Fitting a minibinder to a strand and helix of an OmpA-like domain

A protein surface that mixes charged, nonpolar and backbone groups sets a binder several chemical tasks at once. The site considered here, on an OmpA-like domain-containing protein from Rhodospirillales, offered a β-strand edge with free hydrogen-bonding groups and, beside it, a helix bearing both leucines and arginines. A partner had to cover the nonpolar patches while replacing the water it stripped from the polar ones. Every structure and outcome described here came from computational prediction rather than an assay.

Target sequence: MPPAAAARETAPRAIDGGFSLPFPAGGSDLADQARGQLAPIVQRLKADDGLRVQLMAYAAGDGSSSSQARRVSLSRALAVRSYLIEQGIRSTRMDVRALGDTNRDGSADRVDVRIVGR

Starting design, a 70-residue minibinder: SDDIRYIYVDGDPDKGYKEFEAILDDDGNLTIKSKDADRDFGAVSIKMRPSNREQAKQEVKEFFEILAKN

Computed backbone of the complex, before any changes:
């Protein structure tokens, strides 16, 4: 059996202005752990109405087409968006960007969640 | 400009149907907006590769179907 180190993609990773949420290959469901990790973002957005959030989603795809990767990345961004709406954040404060397999930084299968100011 | 506009209407107006408009620009950016008067939809964009017009139309239809489920 492969070592567990390759399966550690579920932990979020800090990035400038936010964090990166990993997703399992081919999946777009927002896990309970990821929902909990979005709580500080929700708190920040509720505390300051001048802030917006960018949701930049990527997918490695299954190798069949870039179109499949774009669809998966859109579904991932929408899953995060739907959760933020459920938490009371207006969708007009959100920028959803489905970026498919255009990731060039070595990371795959993720949504980058970044708070931006006005 | 050579922007291409797509319109999608899904559902029954009496039961809360959805209507979307998408603009595909020359750079392959697809920007999708709800045609409701309400601004609650937010901004959605998708980076597409340029394709022939029929393949673009089919892919955009698939994006609309995903959005309509949300």
């Amino acid at each position: 059996m492969p070592p567990a180190a390759a399966a550690r993609e579920t932990a979020p990773r800090a990035i400038d202005g936010g964090f990166s949420l990993p997703f399992p290959a081919g999946g777009s469901d927002l896990a309970d752990q990821a929902r909990g990790q979005l709580a500080p973002i929700v708190q920040r957005l509720k505390a300051d109405d001048g802030l917006r959030v960018q949701l930049m989603a990527y997918a490695a795809g299954d190798g069949s087409s870039s179109s499949q990767a774009r669809r998966v990345s859109l579904s991932r961004a929408l899953a995060v968006r739907s959760y933020l709406i459920e938490q009371g954040i207006r969708s007009t404060r959100m920028d959803v960007r489905a970026l498919g397999d255009t990731n060039r930084d070595g990371s795959a299968d993720r949504v980058d969640v970044r708070i931006v100011g006005r | 400009s050579d922007d291409i506009r797509y319109i999608y209407v899904d559902g029954d107006p009496d039961k809360g149907y959805k209507e979307f408009e998408a603009i595909l620009d020359d750079d392959g950016n697809l920007t999708i907006k709800s045609k409701d008067a309400d601004r609650d939809f937010g901004a959605v964009s998708i980076k597409m590769r340029p394709s022939n017009r029929e393949q673009a139309k089919q892919e955009v239809k698939e994006f609309f179907e995903i959005l309509a489920k949300n």

In the starting model, the binder's fourth strand paired with the target's edge, the backbones of A43, S45 and K47 hydrogen-bonding along target M94, V96 and A98. The binder's helix lay against the target's helix, where binder F63, I66 and L67 covered a patch formed by target R70, R71, L74 and L78. Binder E59 and E62 formed salt bridges with target R70 and R71, respectively. Each variant carried one substitution and was compared with the working design, the best sequence up to that point.

The substitution G11N made the binder more likely to bind, by the model. Position 11 lay in the binder's first strand, and neither glycine nor asparagine touched the target consistently, so the contacts did not explain the gain. An effect on the binder's own fold was one possibility. The variant became the working design.

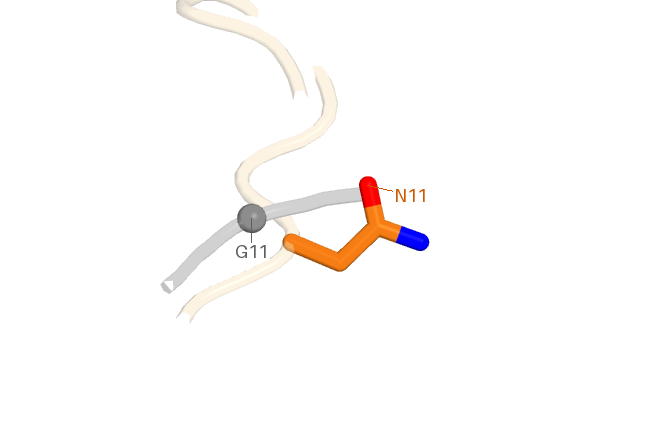
G11N, with no target residue near enough to draw; in the close-ups the old side chain is gray, the new one orange and target residues blue. These views use one predicted model apiece and draw its polar contacts as dashes; the text counts only contacts that most of the models share.

With I46L, in the pairing strand, binding was predicted to be weaker. Leucine rested against the same target residues as isoleucine, R70, L74 and A98, and binder M48 gained contact with R70, but the backbone hydrogen bond from neighboring K47 to target A98 disappeared. Isoleucine branches at its β-carbon and favors an extended backbone, which may have helped hold this end of the strand in place.

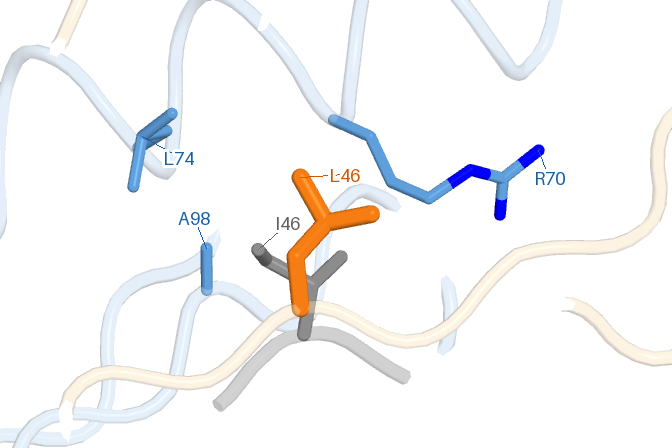
I46L beside target R70, L74 and A98.

The F63S variant was much less likely to bind, by the model. From the binder's helix, the phenylalanine ring had spanned target R70, R71 and L74, whereas serine only grazed L74. Arginine has a hydrocarbon stem beneath its charged tip, so these residues could together form a bed for an aromatic ring. Serine presumably left that bed uncovered, and a new contact between binder M48 and target R70 did not compensate.

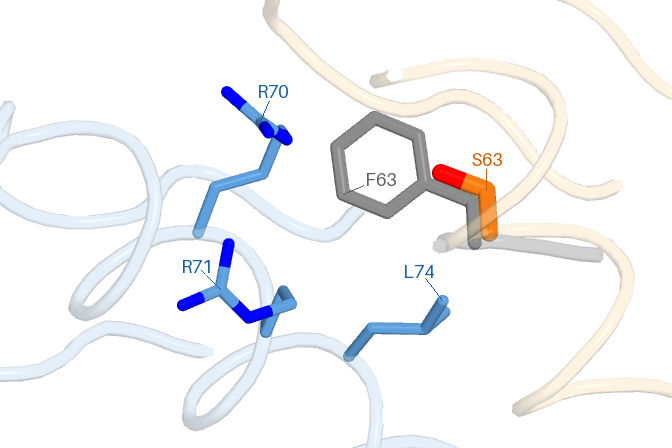
F63S with target R70, R71 and L74.

D40Q, in the loop before the pairing strand, weakened predicted binding. Aspartate had made a salt bridge with target R90, and the residue had also formed a backbone hydrogen bond to target S91. The longer, neutral glutamine kept no lasting contact, suggesting that aspartate helped tether this loop.

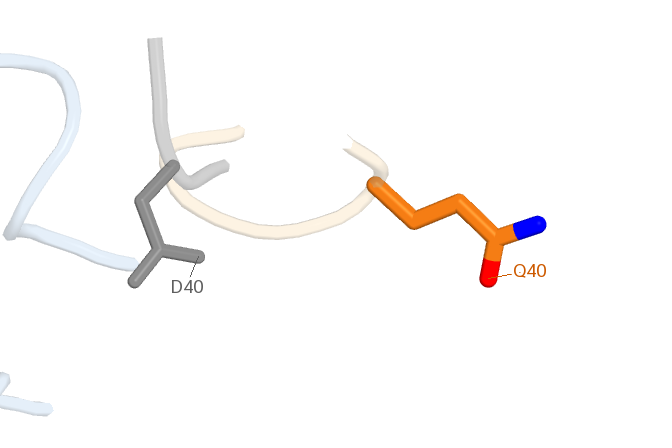
D40Q, with the old binder laid onto the new pose and no target residue close enough to appear.

The I46F variant was predicted to bind far more weakly. The model could not place it reliably on the target, so no new contacts could be read. Isoleucine had fitted among target R70, L74 and A98, where strand met helix, and a rigid aromatic ring was probably too bulky for that space.

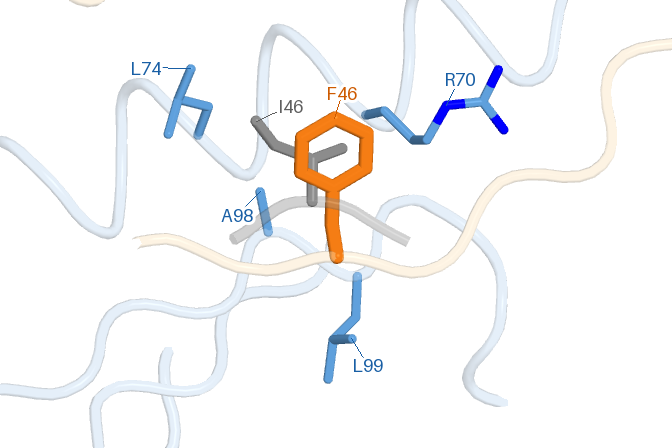
I46F with target R70, L74, A98 and L99.

E62Q left predicted binding essentially unchanged. Glutamate on the binder's helix had lain along target R71 and formed a salt bridge with it. Glutamine, nearly the same shape but uncharged, kept the packing and made a hydrogen bond instead. The charge therefore seemed dispensable, although the working design retained E62.

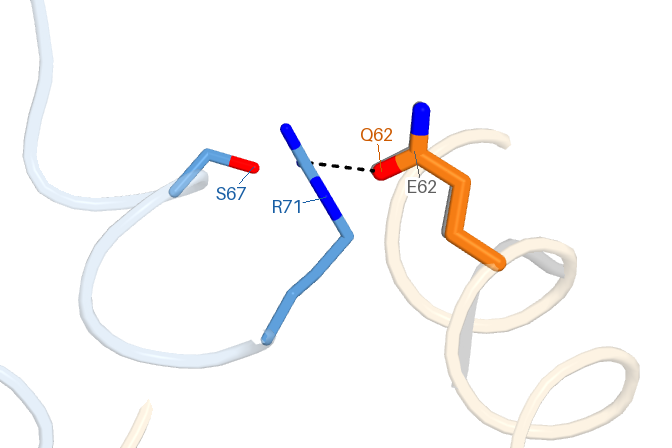
E62Q near target S67 and R71.

After F41S, the binder was far less likely to bind, by the model. This loop phenylalanine had only brushed target R81 and S91, and serine made similarly faint contact with target R52 and T92. Yet the whole binder shifted: I46 lost target L74, F63 lost target R70, and K47 lost its backbone bond to target A98, although M48 gained contact with R70. The ring may have supported the binder's own structure, a role that its target contacts would not reveal.

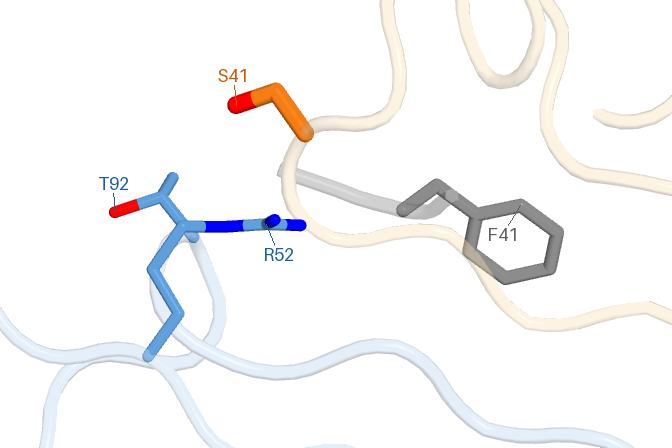
F41S with target R52 and T92, the old binder laid onto the new pose.

Predicted binding fell sharply with I66H. Isoleucine had packed from the binder's helix against target R71 and L74, and the histidine variant yielded no dependable bound structure. A flat, polar imidazole was plausibly a poor replacement for an aliphatic group on this patch.

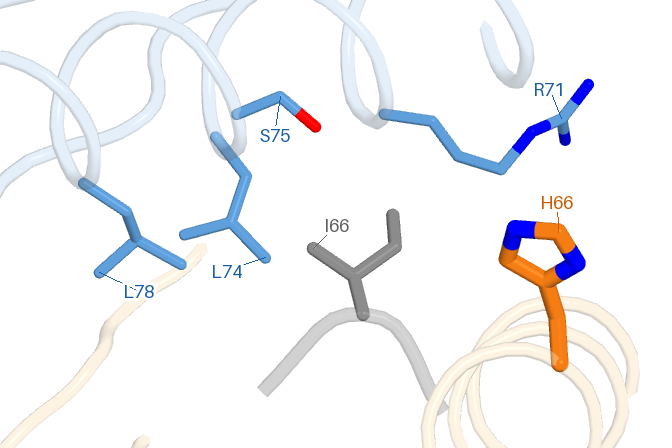
I66H with target R71, L74, S75 and L78, the variant laid onto the earlier design's pose.

At the same position, I66E was also predicted to bind more weakly than the working design. Glutamate lay against target L74, S75 and L78 and hydrogen-bonded to S75, while binder K47 reached target L99 and binder N70 made a backbone hydrogen bond to target S82. In exchange, binder A43 lost its backbone bond to target V96, E59 its hydrogen bond to target S67, and E62 its packing against target R71. Taken with histidine, the result suggested that position 66 was better left nonpolar, even when a polar group could find a partner.

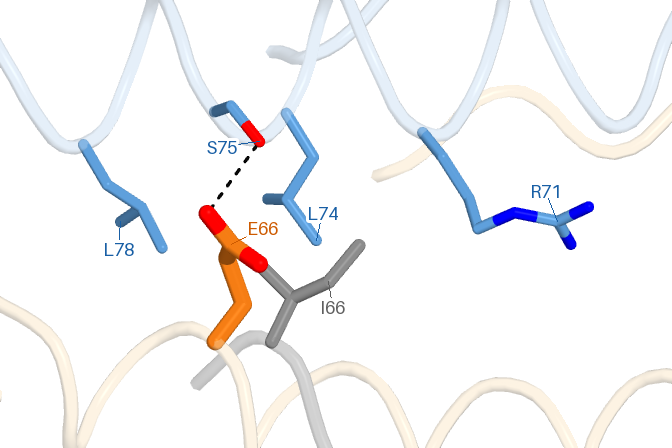
I66E among target R71, L74, S75 and L78.

The G42S variant was predicted to bind more tightly. Glycine, just ahead of the pairing strand, had made only glancing contact with target S91, T92 and M94. Serine hydrogen-bonded to target R81 and the backbone of S91 and packed against M94, while binder M48 gained contact with target R70. A small hydroxyl-bearing side chain apparently filled an unused polar niche. This variant, carrying G11N/G42S, became the working design.

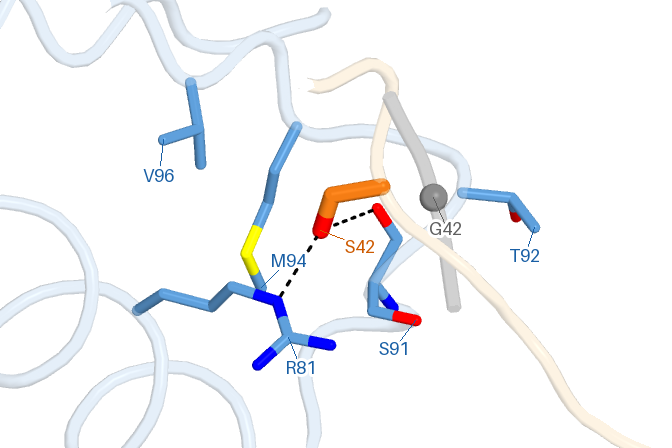
G42S with target R81, S91, T92, M94 and V96.

Changing that serine again, in S42Q, made the binder less likely to bind, by the model. Glutamine rested on target T92 in place of serine's contacts with R81, S91 and M94, and the adjacent binder A43 lost its backbone pairing with target M94 and V96. Glutamine can also form hydrogen bonds, but it was probably too long to make them here.

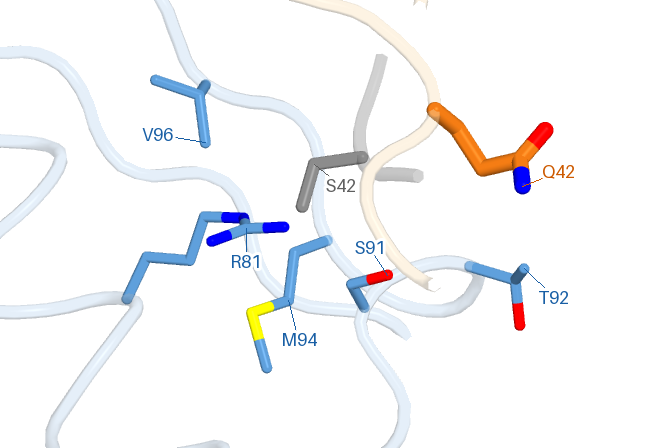
S42Q with target R81, S91, T92, M94 and V96.

S45G brought a large drop in predicted binding. Glycine preserved this position's backbone hydrogen bonds to target V96 and A98, but those from binder A43 to target M94 and V96 were lost. Because glycine allows a backbone much more freedom, it may have loosened the strand beyond the substituted position.

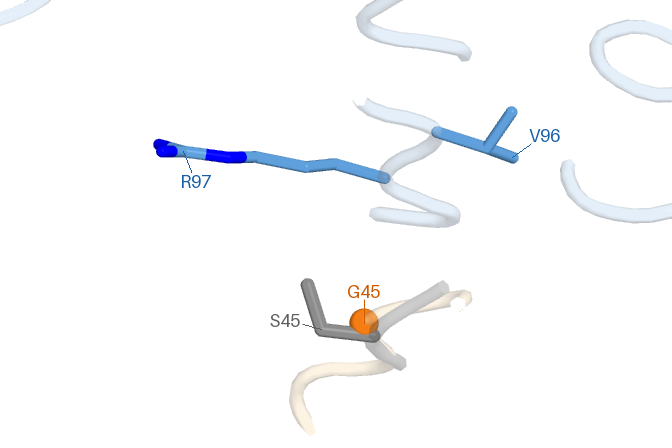
S45G beside target V96 and R97.

When I46L was made in the design containing S42, it was predicted to bind much more weakly. Isoleucine had touched target R70 and A98 in this background, and leucine kept only A98. Binder K47 traded its backbone bond to target A98 for one to target R70, A43 lost its pairing with target M94, and M48 came away from R70. Leucine had again unsettled the strand, pointing to side-chain shape as well as hydrophobicity.

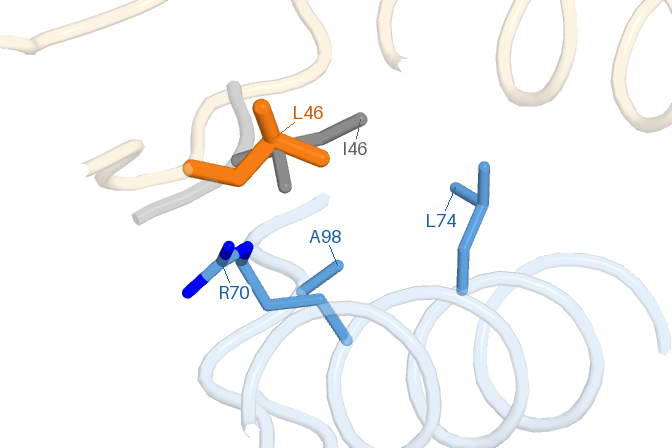
I46L in the S42 background, with target R70, L74 and A98.

By the model, E62P left the binder much less likely to bind. Glutamate had packed and paired its charge with target R71, whereas the proline variant settled into no trustworthy complex. Since neutral glutamine had been tolerated, the likelier cause lay in the backbone: proline lacks an amide hydrogen and tends to break a helix.

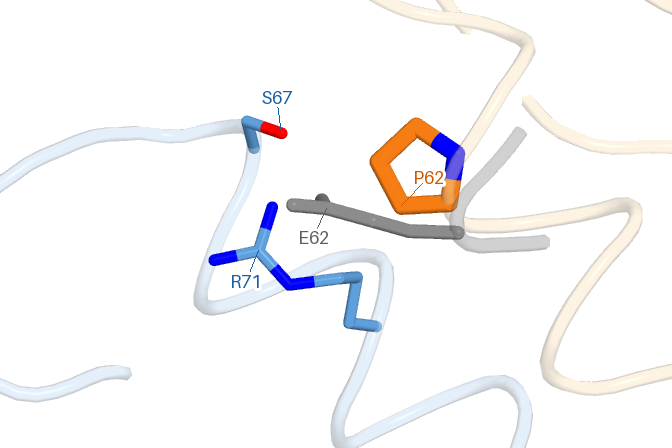
E62P near target S67 and R71.

A43W was predicted to weaken binding greatly. Alanine had paired with the backbone of target M94 and V96 and nestled against D95, but tryptophan merely skimmed D95 and V96. Binder S42 also lost its contacts with target S91 and M94, and M48 its contact with target R70. The large indole probably kept the strands from approaching closely enough to pair.

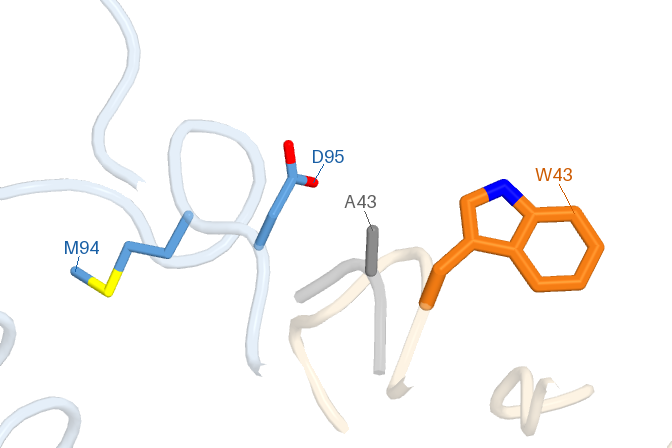
A43W with target M94 and D95.

The L67K variant was far less likely to bind, by the model. Leucine, near the end of the binder's helix, had packed against target L78, and with lysine the binder's placement became too uncertain to interpret. A positive charge was presumably ill suited to a nonpolar contact on an arginine-rich helix.

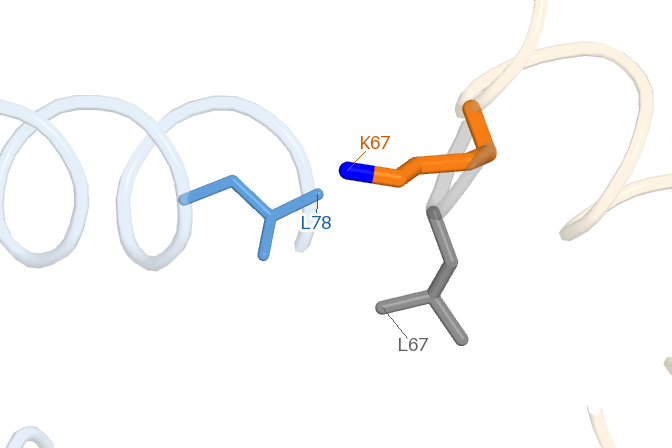
L67K beside target L78.

The best design overall was G11N/G42S, which was predicted to bind much more tightly than the starting design and had a confidently modelled interface.

Final sequence: SDDIRYIYVDNDPDKGYKEFEAILDDDGNLTIKSKDADRDFSAVSIKMRPSNREQAKQEVKEFFEILAKN

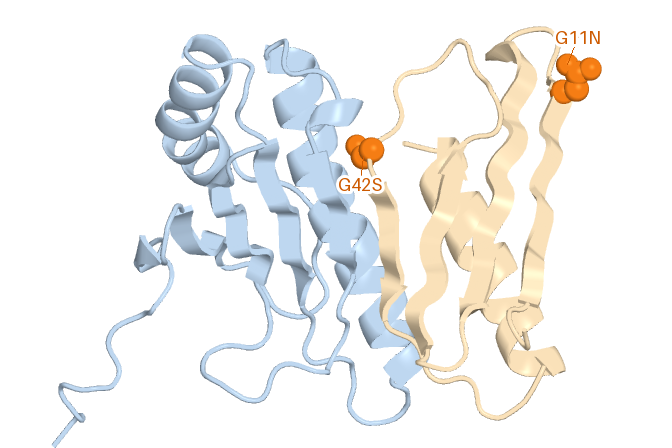
The whole final complex, with the target pale blue, the binder pale orange and the side chains that differ from the start shown as orange spheres.

The predictions favored a binder that paired its backbone with target M94, V96 and A98 through a well-ordered strand, with a small residue at binder position 43, serine rather than glycine at 45, and β-branched isoleucine at 46. In the preceding loop they favored aspartate at 40, phenylalanine at 41, and a short hydrogen-bonding serine at 42 to reach target R81 and S91. Away from the interface, asparagine was preferred to glycine at 11, for reasons that remained unclear.

Against target R70, R71, L74 and L78, the predictions favored an intact helix with an aromatic ring at binder position 63 and aliphatic side chains at 66 and 67, while either glutamate or glutamine served at 62. The changes to avoid were extra bulk at 42, 43 or 46, leucine at 46, glycine in the pairing strand, proline in the helix, and polar or charged groups at the positions covering the target's leucines.